# Reshaping a nanobody against a SnoaL-like protein

The target is a SnoaL-like domain-containing protein from Actinopolyspora, possibly a single domain of it: MDELTKLVERLREGFAAADPEILAELWAGDEDGLVYLAGERARPLRTRDEIARYYRQALDPVGSVDTAEVTDQLVEAGEEWGRAFFRFRFAGRDEASGERFDVDVRISIFAQIRDDRWVLVHYHESSPGPL

The starting binder is a 123-residue nanobody: QVQLVESGGGLVQAGGSLRLSCAASGFTGPIYRMGWYRQAPGKEREFVAAIDLPMNRLYYADSVKGRFTISRDNAKNTVYLQMNSLKPEDTAVYYCAVSTDPSGRAEEDYDYWGQGTQVTVSS

Backbone model:
């Protein structure tokens, strides 16, 4: 399993555990020009602190996760840089209400090697359109 | 001022489809949850579907799961309800509702309601 495929799996695992800290640790430092664009946001998040705060806002209300699935994955990696595209399904129950929720997005990521580790520098998601 | 305008209702045969739209305008801040409720004659209003932020989480009443799909266009503040495999018991006035409270999740937390659009499903 190549290193970028392992990074995508760690991203999936962080969502599966609803654990903002696992996800935040996947990111490079602020000096690497971070971009996190969630589908609902008008502007990208640009720092580790902003990304970590977003993960807490998104995941702290989650009581349980029953689906965290990567499909349609395309991975392309060089020696020091790579990208992946995939569809991501994320479903579970809200902690407070117990109501079931579902999230379905397409994600593009870019990653670099820092200190012998692959780290995220770019995350862009969109929701499926009607066409 | 603040407006919610539903459209897309009508008469359809059982098994058919309709797509409802609700355009929200006049809001000065983000709309955190957009949803659909319905009320049939002689019944209390009931939840149908909602989509909330962050992450565009989708919520469905059990009676519509697998048949209805909610979506939103955040740039236009418009929410859609695609209704497939319609049944006579889906006959109701469908109301669009929105919440501007990032923590609001219950029916009483919706700040604004539309006037409703009639959906009639004939057998």
């Amino acid at each position: 399993m190549d290193e970028l495929t392992k990074l995508v799996e760690r991203l999936r695992e962080g969502f599966a555990a609803a654990d903002p800290e696992i996800l935040a640790e996947l990111w490079a430092g602020d000096e690497d020009g971070l971009v996190y664009l969630a589908g609902e946001r008008a502007r990208p998040l640009r720092t580790r602190d902003e990304i970590a705060r977003y993960y807490r806002q998104a995941l702290d209300p989650v009581g349980s996760v029953d689906t965290a699935e990567v499909t349609d994955q395309l991975v392309e990696a060089g020696e020091e840089w790579g990208r992946a595209f995939f569809r991501f399904r994320f479903a579970g129950r809200d902690e407070a209400s117990g109501e079931r929720f579902d999230v379905d997005v397409r994600i593009s990521i870019f990653a670099q090697i820092r200190d012998d580790r692959w780290v995220l520098v770019h995350y862009h998601e969109s929701s499926p359109g009607p066409l | 001022q603040v407006q919610l305008v539903e459209s897309g209702g009508g008469l359809v045969q059982a098994g058919g489809s309709l797509r409802l739209s609700c355009a929200a305008s006049g809001f000065t801040g983000p709309i955190y949850r957009m949803g659909w409720y319905r009320q049939a004659p002689g019944k209390e209003r009931e939840f149908v579907a909602a989509i909330d932020l962050p992450m565009n989480r989708l919520y469905y009443a059990d009676s519509v799961k697998g048949r209805f799909t909610i979506s939103r266009d955040n740039a236009k503040n418009t929410v859609y309800l695609q209704m497939n495999s319609l049944k006579p018991e889906d006959t109701a006035v469908y109301y669009c509702a929105v919440s501007t409270d990032p923590s609001g999740r219950a029916e009483e937390d919706y700040d604004y309601w539309g006037q409703g659009t009639q959906v009639t499903v004939s057998s």

Residues are numbered sequentially along each chain, not by an antibody scheme. Every structure and binding outcome here comes from prediction rather than measurement.

## The site

The binder works mainly through CDR2. Its Leu53 rests against target Glu40, and its Pro54 against the target's helical Tyr54 and Ala58. Binder Met55 reaches among target Phe15, Ala58, Phe90 and Val103, and its backbone hydrogen-bonds to Glu40.

Binder residues 57 to 59 follow a target strand running from Glu99 to Val103, with a backbone hydrogen bond joining binder Leu58 to target Asp102. Outside CDR2, binder Arg33 forms a salt bridge with target Glu99, while binder Lys65 sits near the like-charged target Arg100.

Each round makes swaps in the working design, the best binder so far, and is judged against it.

## Round 1: Leu53Ile and Leu58Phe

Here Leu53Ile and Leu58Phe sharply lower predicted binding. The variant cannot be placed reliably, so nothing shows what becomes of the contacts with target Glu40 and Asp102. Both swaps keep hydrophobic character but change shape, and either could be responsible.

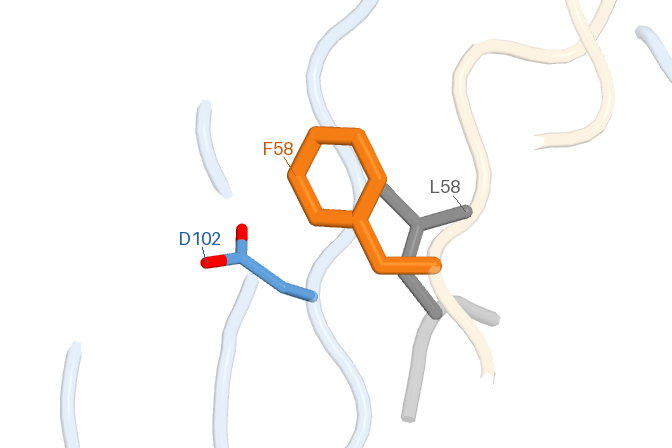
Leu58Phe beside target Asp102, with the old side chain in gray, the new one in orange and the target in blue. Dashes in these pictures mark polar contacts in a single prediction; some don't hold up in repeat predictions, and the text doesn't count them.

## Round 2: Leu53Phe and Tyr59His

Here is what Leu53Phe and Tyr59His do to this binder: they leave predicted affinity about unchanged. Phe53 lies against target Glu40 as leucine did. Tyr59 covered target Glu99, Arg100 and Phe101, whereas the smaller His59 keeps Phe101 and hydrogen-bonds to the Arg100 backbone. Binder Arg57 trades its hydrogen bond to the target Ala58 backbone for a salt bridge with Asp94. These exchanges seem to balance, and the swaps are not kept.

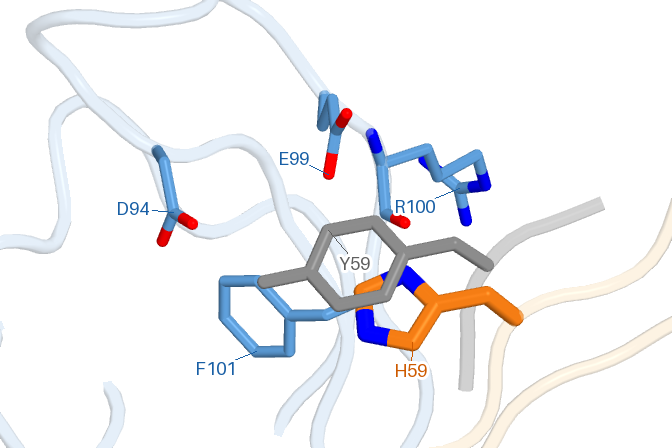
Tyr59His with target Asp94, Glu99, Arg100 and Phe101.

## Round 3: Leu58Phe and Tyr59His

Leu58Phe with Tyr59His appears detrimental to predicted binding, and the docking becomes uncertain. His59 was tolerated in round 2, so suspicion falls on Phe58, now present in two losing variants. A bulky ring may disturb the backbone pairing with target Asp102, though it has not been tested alone.

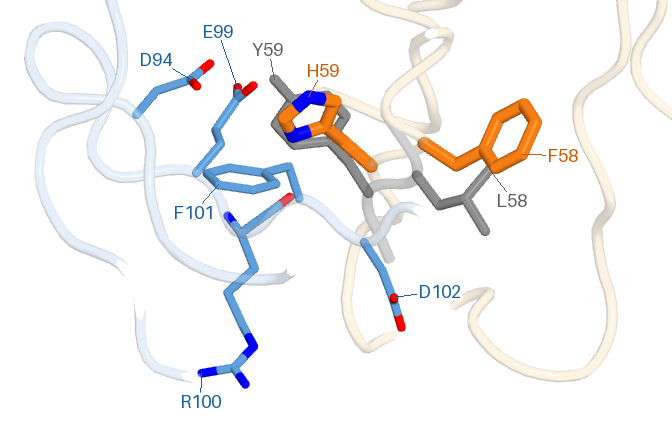
Tyr59His and Leu58Phe along target Glu99 to Asp102, with Asp94 nearby.

## Round 4: Arg57Lys and Glu107Pro

The outcome of Arg57Lys and Glu107Pro is a predicted gain in binding, and both enter the working design. Like arginine, Lys57 hydrogen-bonds to the target Ala58 backbone and lies against Phe101 and Val103. Position 107, in CDR3, makes no lasting contact before or after, so the contacts do not explain the gain. Proline might stiffen the loop, but neither swap can be credited alone.

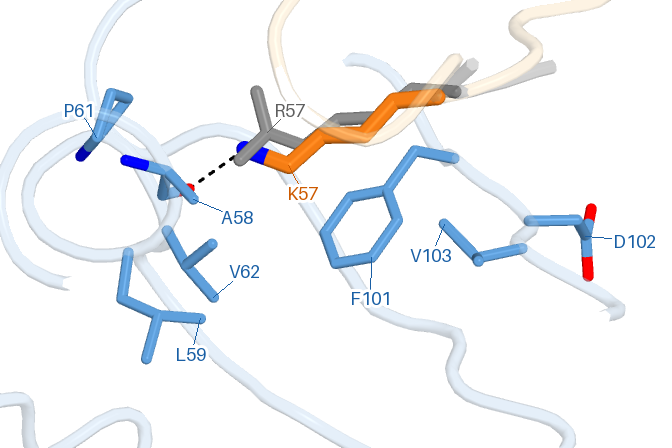
Arg57Lys among target Ala58, Leu59, Phe101, Asp102 and Val103.

## Round 5: Leu58Thr and Ala106Tyr

With Leu58Thr and Ala106Tyr, modelled binding drops steeply, and no dependable complex emerges. Threonine puts a small, polar, branched side chain at the pairing with target Asp102. Tyrosine adds bulk at a CDR3 position that had no steady hold on the target. Their effects cannot be separated.

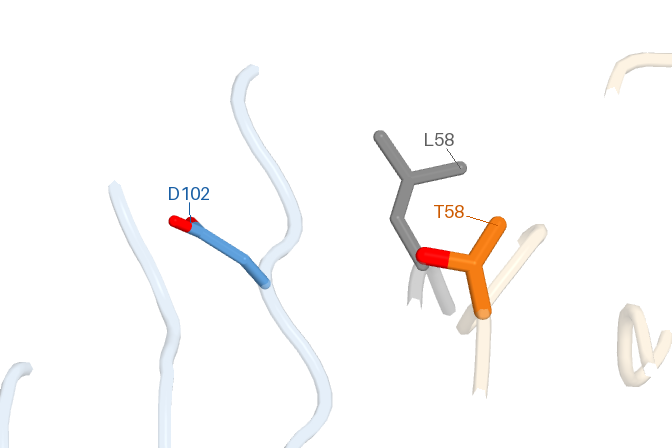
Leu58Thr beside target Asp102.

## Round 6: Leu58Thr and Glu108Pro

Here Leu58Thr and Glu108Pro greatly lower predicted binding, again leaving the binder's position unresolved. Glu108 had no regular target contact, but replacing it removes a charge and places a second proline directly after Pro107. Thr58 is shared with round 5, which suggests, without proving, that this working design accommodates it poorly.

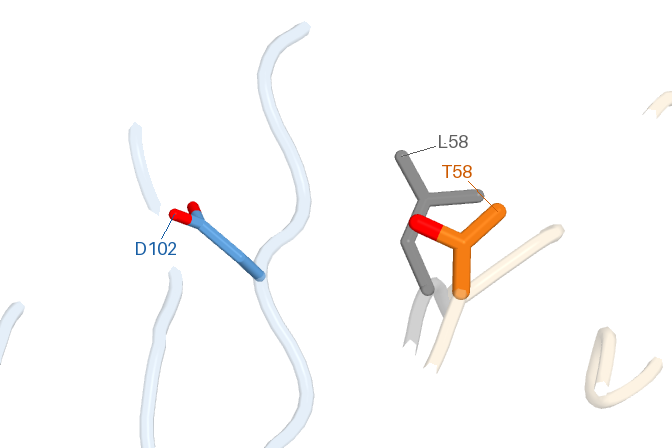
Leu58Thr next to target Asp102.

## Round 7: Leu53Arg and Leu58Ile

Leu53Arg and Leu58Ile leave predicted affinity much lower. Arginine could in principle pair with target Glu40, which Leu53 touches, but no trustworthy pose supports that idea. Isoleucine, like threonine, branches close to the backbone, here at the residue bonded to target Asp102. The cause remains open.

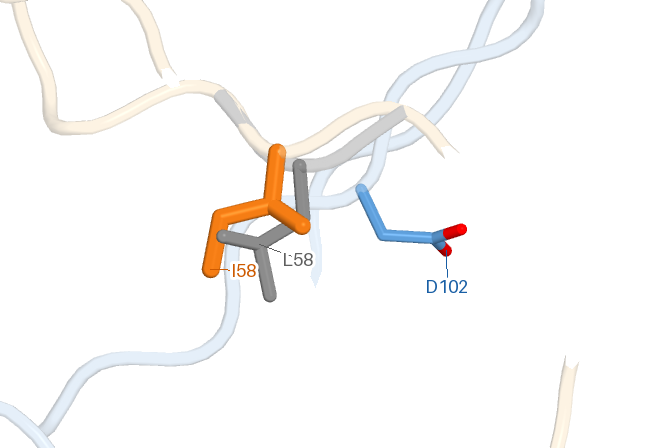
Leu58Ile beside target Asp102.

## Round 8: Asp52Ser

Asp52Ser appears strongly beneficial to predicted binding and joins the working design. As a lone swap it earns the credit, yet neither aspartate nor serine makes a steady target contact at this CDR2 position.

The contacts change elsewhere. Binder Tyr59 now lies against target Asp94 and hydrogen-bonds to it, while binder Arg105 gives up a salt bridge to that same residue. Serine may let CDR2 settle differently, or removing a negative charge may ease the approach to a site rich in acidic residues.

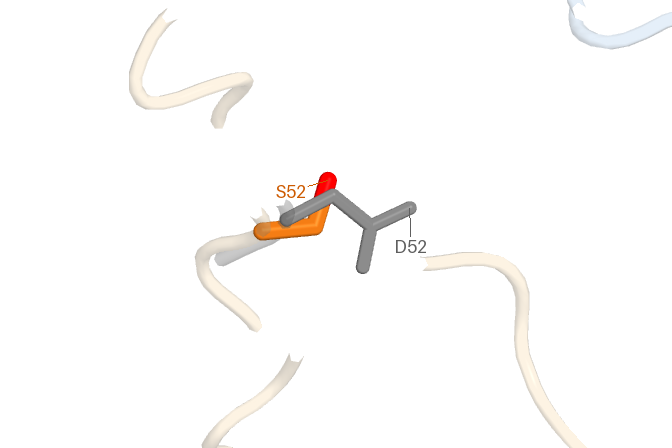
Asp52Ser, with no target residue close enough to be drawn.

## Round 9: Pro54Glu and Arg105Leu

The outcome of Pro54Glu and Arg105Leu is a large predicted loss of binding, with no credible docking. Pro54 fitted against target Tyr54, Gln57 and Ala58, whereas Arg105 only grazed target Ala96. Glutamate removes proline's backbone restraint and brings negative charge near target Glu40. That makes it the likelier cause, although Leu105 may contribute.

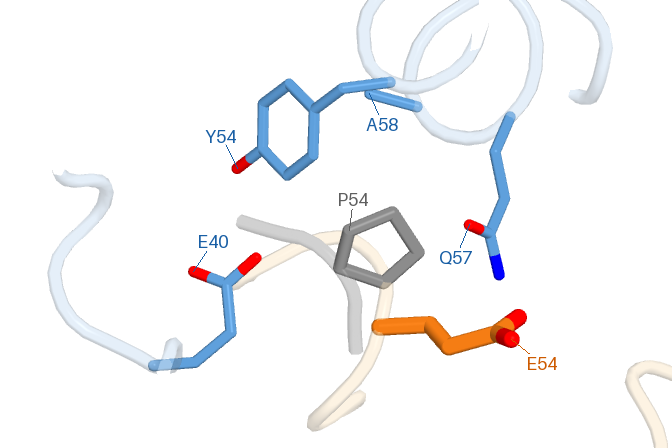
Pro54Glu laid onto the earlier design's pose, with target Glu40, Tyr54, Gln57 and Ala58.

## Round 10: Asn56Arg and Leu58Thr

With Asn56Arg and Leu58Thr, modelled binding falls sharply. Asn56 only brushed target Gly39, Glu40, Asp102, Val103 and Ser127. Arg56 presses against Gly39 and Glu40 and hydrogen-bonds to Ser127. Thr58 keeps the backbone pairing with target Asp102 and adds a side-chain hydrogen bond to that residue's backbone.

These added contacts do not account for the loss. Fitting a long, charged side chain at position 56 may carry a cost that they conceal.

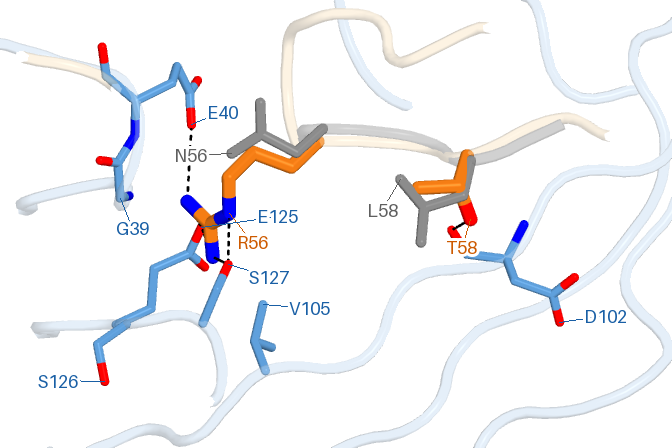
Asn56Arg and Leu58Thr with target Gly39, Glu40, Asp102 and Ser127.

## Round 11: Leu58Lys and Tyr59Leu

Here Leu58Lys and Tyr59Leu lower predicted binding considerably. Lys58 preserves the backbone bond to target Asp102 but gains no salt bridge. Leu59 still covers target Glu99, Arg100 and Phe101, but loses both tyrosine's packing against Asp94 and its hydrogen bond there. That lost link is a plausible cause, though Lys58 may share the blame.

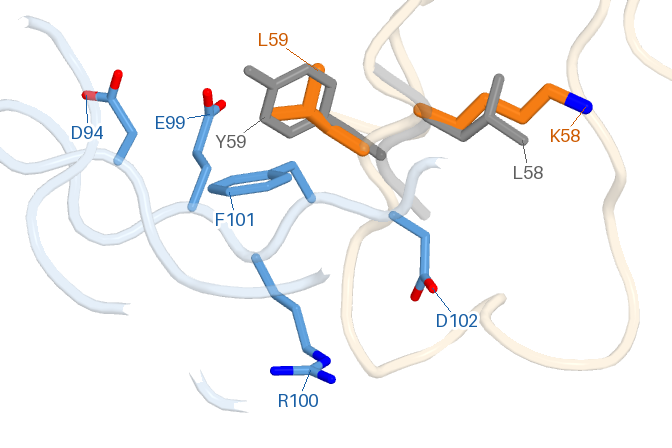
Tyr59Leu and Leu58Lys with target Asp94 and Glu99 to Asp102.

## Round 12: Arg33Gly and Asn56Gly

Arg33Gly and Asn56Gly leave predicted affinity far lower and the complex ill defined. Glycine cannot replace the salt bridge from binder Arg33 to target Glu99. It also removes Asn56's light contacts, and may loosen both CDR1 and CDR2. The salt bridge is the more obvious sacrifice, but its share is not isolated.

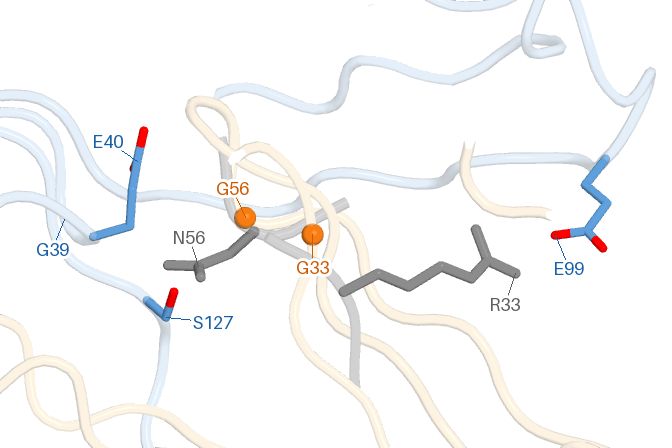
Asn56Gly and Arg33Gly with target Gly39, Glu40, Glu99 and Ser127.

## Round 13: Leu53Gly and Tyr59Asp

Leu53Gly with Tyr59Asp appears severely detrimental to predicted binding, and no convincing pose remains. Glycine removes the side chain that met target Glu40. Aspartate replaces a broad ring with a short acid near target Asp94 and Glu99. Lost packing and charge repulsion are both reasonable explanations.

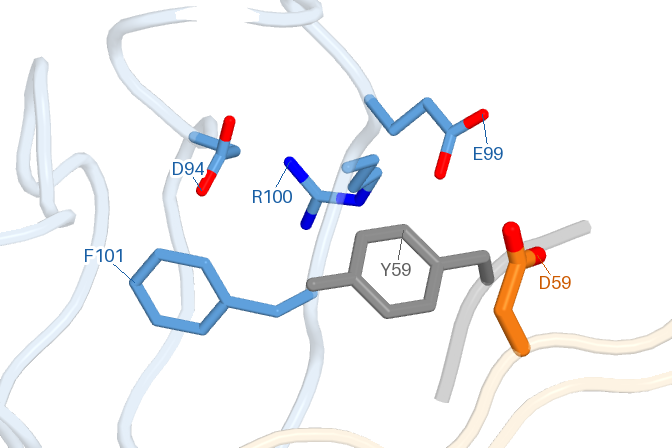
Tyr59Asp with target Asp94, Glu99, Arg100 and Phe101.

## Round 14: Ala106Pro

The outcome of Ala106Pro is no real change in predicted binding. Ala106 skimmed target Glu99, and proline sits more fully against Ser97 and Glu99. Extra contact at this edge seems to add little, and the working design keeps alanine.

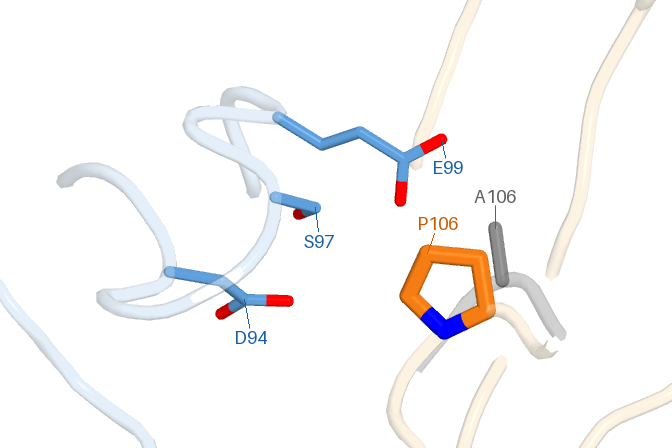
Ala106Pro with target Asp94, Ser97 and Glu99.

## Round 15: Leu58Thr and Glu108Pro

With Leu58Thr and Glu108Pro, modelled binding rises, and both swaps are kept. Thr58 retains the backbone pairing with target Asp102 and adds a hydrogen bond to its backbone, which leucine's side chain cannot make. Pro108, like the glutamate, has no steady target contact. Binder Lys57 exchanges its bond to the target Ala58 backbone for a salt bridge with Asp94.

This same pair fared badly in round 6, and the only difference is Asp52Ser. Serine may position CDR2 so that the pair becomes useful. Thr58 cannot take sole credit, since it made the same bonds in the losing variant of round 10.

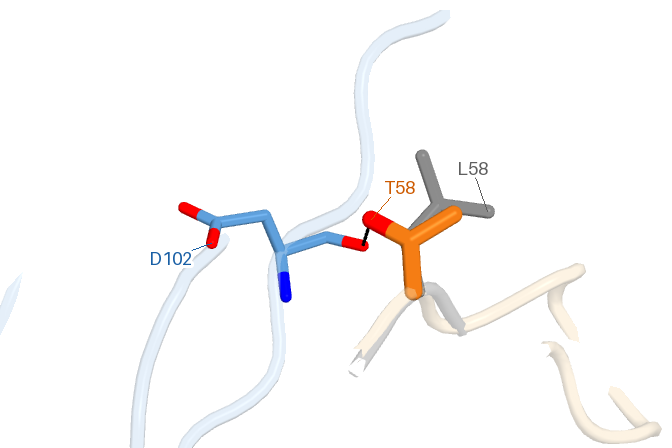
Leu58Thr alongside target Asp102.

## The resulting design

The best design overall carries Asp52Ser, Arg57Lys, Leu58Thr, Glu107Pro and Glu108Pro: QVQLVESGGGLVQAGGSLRLSCAASGFTGPIYRMGWYRQAPGKEREFVAAISLPMNKTYYADSVKGRFTISRDNAKNTVYLQMNSLKPEDTAVYYCAVSTDPSGRAPPDYDYWGQGTQVTVSS

It is predicted to bind far better than the starting nanobody, and its interface is modelled with confidence.

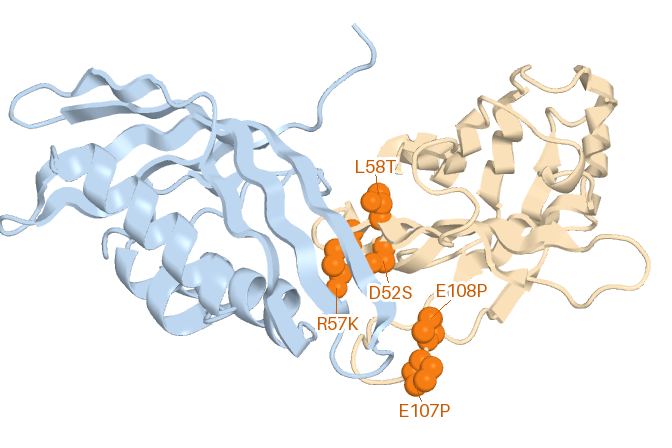
The whole final complex, with the target in pale blue, the binder in pale orange and the side chains that differ from the start as orange spheres.

## What this target wants

The predictions favor a CDR2 that lies along the target's strand and pairs backbones with Asp102. Around that pairing, they favor binder Lys57, lying against target Phe101 and Val103 and bridging to Asp94, and Tyr59, covering Glu99 to Phe101 and hydrogen-bonding to Asp94. At position 58, leucine serves, while threonine comes out ahead only together with Ser52 and Pro108.

The best models also keep hydrophobic side chains at binder positions 53 to 55: leucine against target Glu40, proline against the helix, and methionine against Ala58, Phe90 and Val103. Binder Arg33 supplies a positive partner for target Glu99. Just off the interface, serine in place of aspartate at 52 gives the clearest predicted gain, and CDR3 prolines at 107 and 108 accompany gains without gripping the target.

The predictions disfavor variants with acids at binder position 54 or 59, leucine at 59, glycine at 33, 53 or 56, arginine at 53 or 56, and phenylalanine, isoleucine or lysine at 58. These warnings all come from paired swaps, so each is provisional, and a swap disfavored in one design may be favored once a nearby residue changes.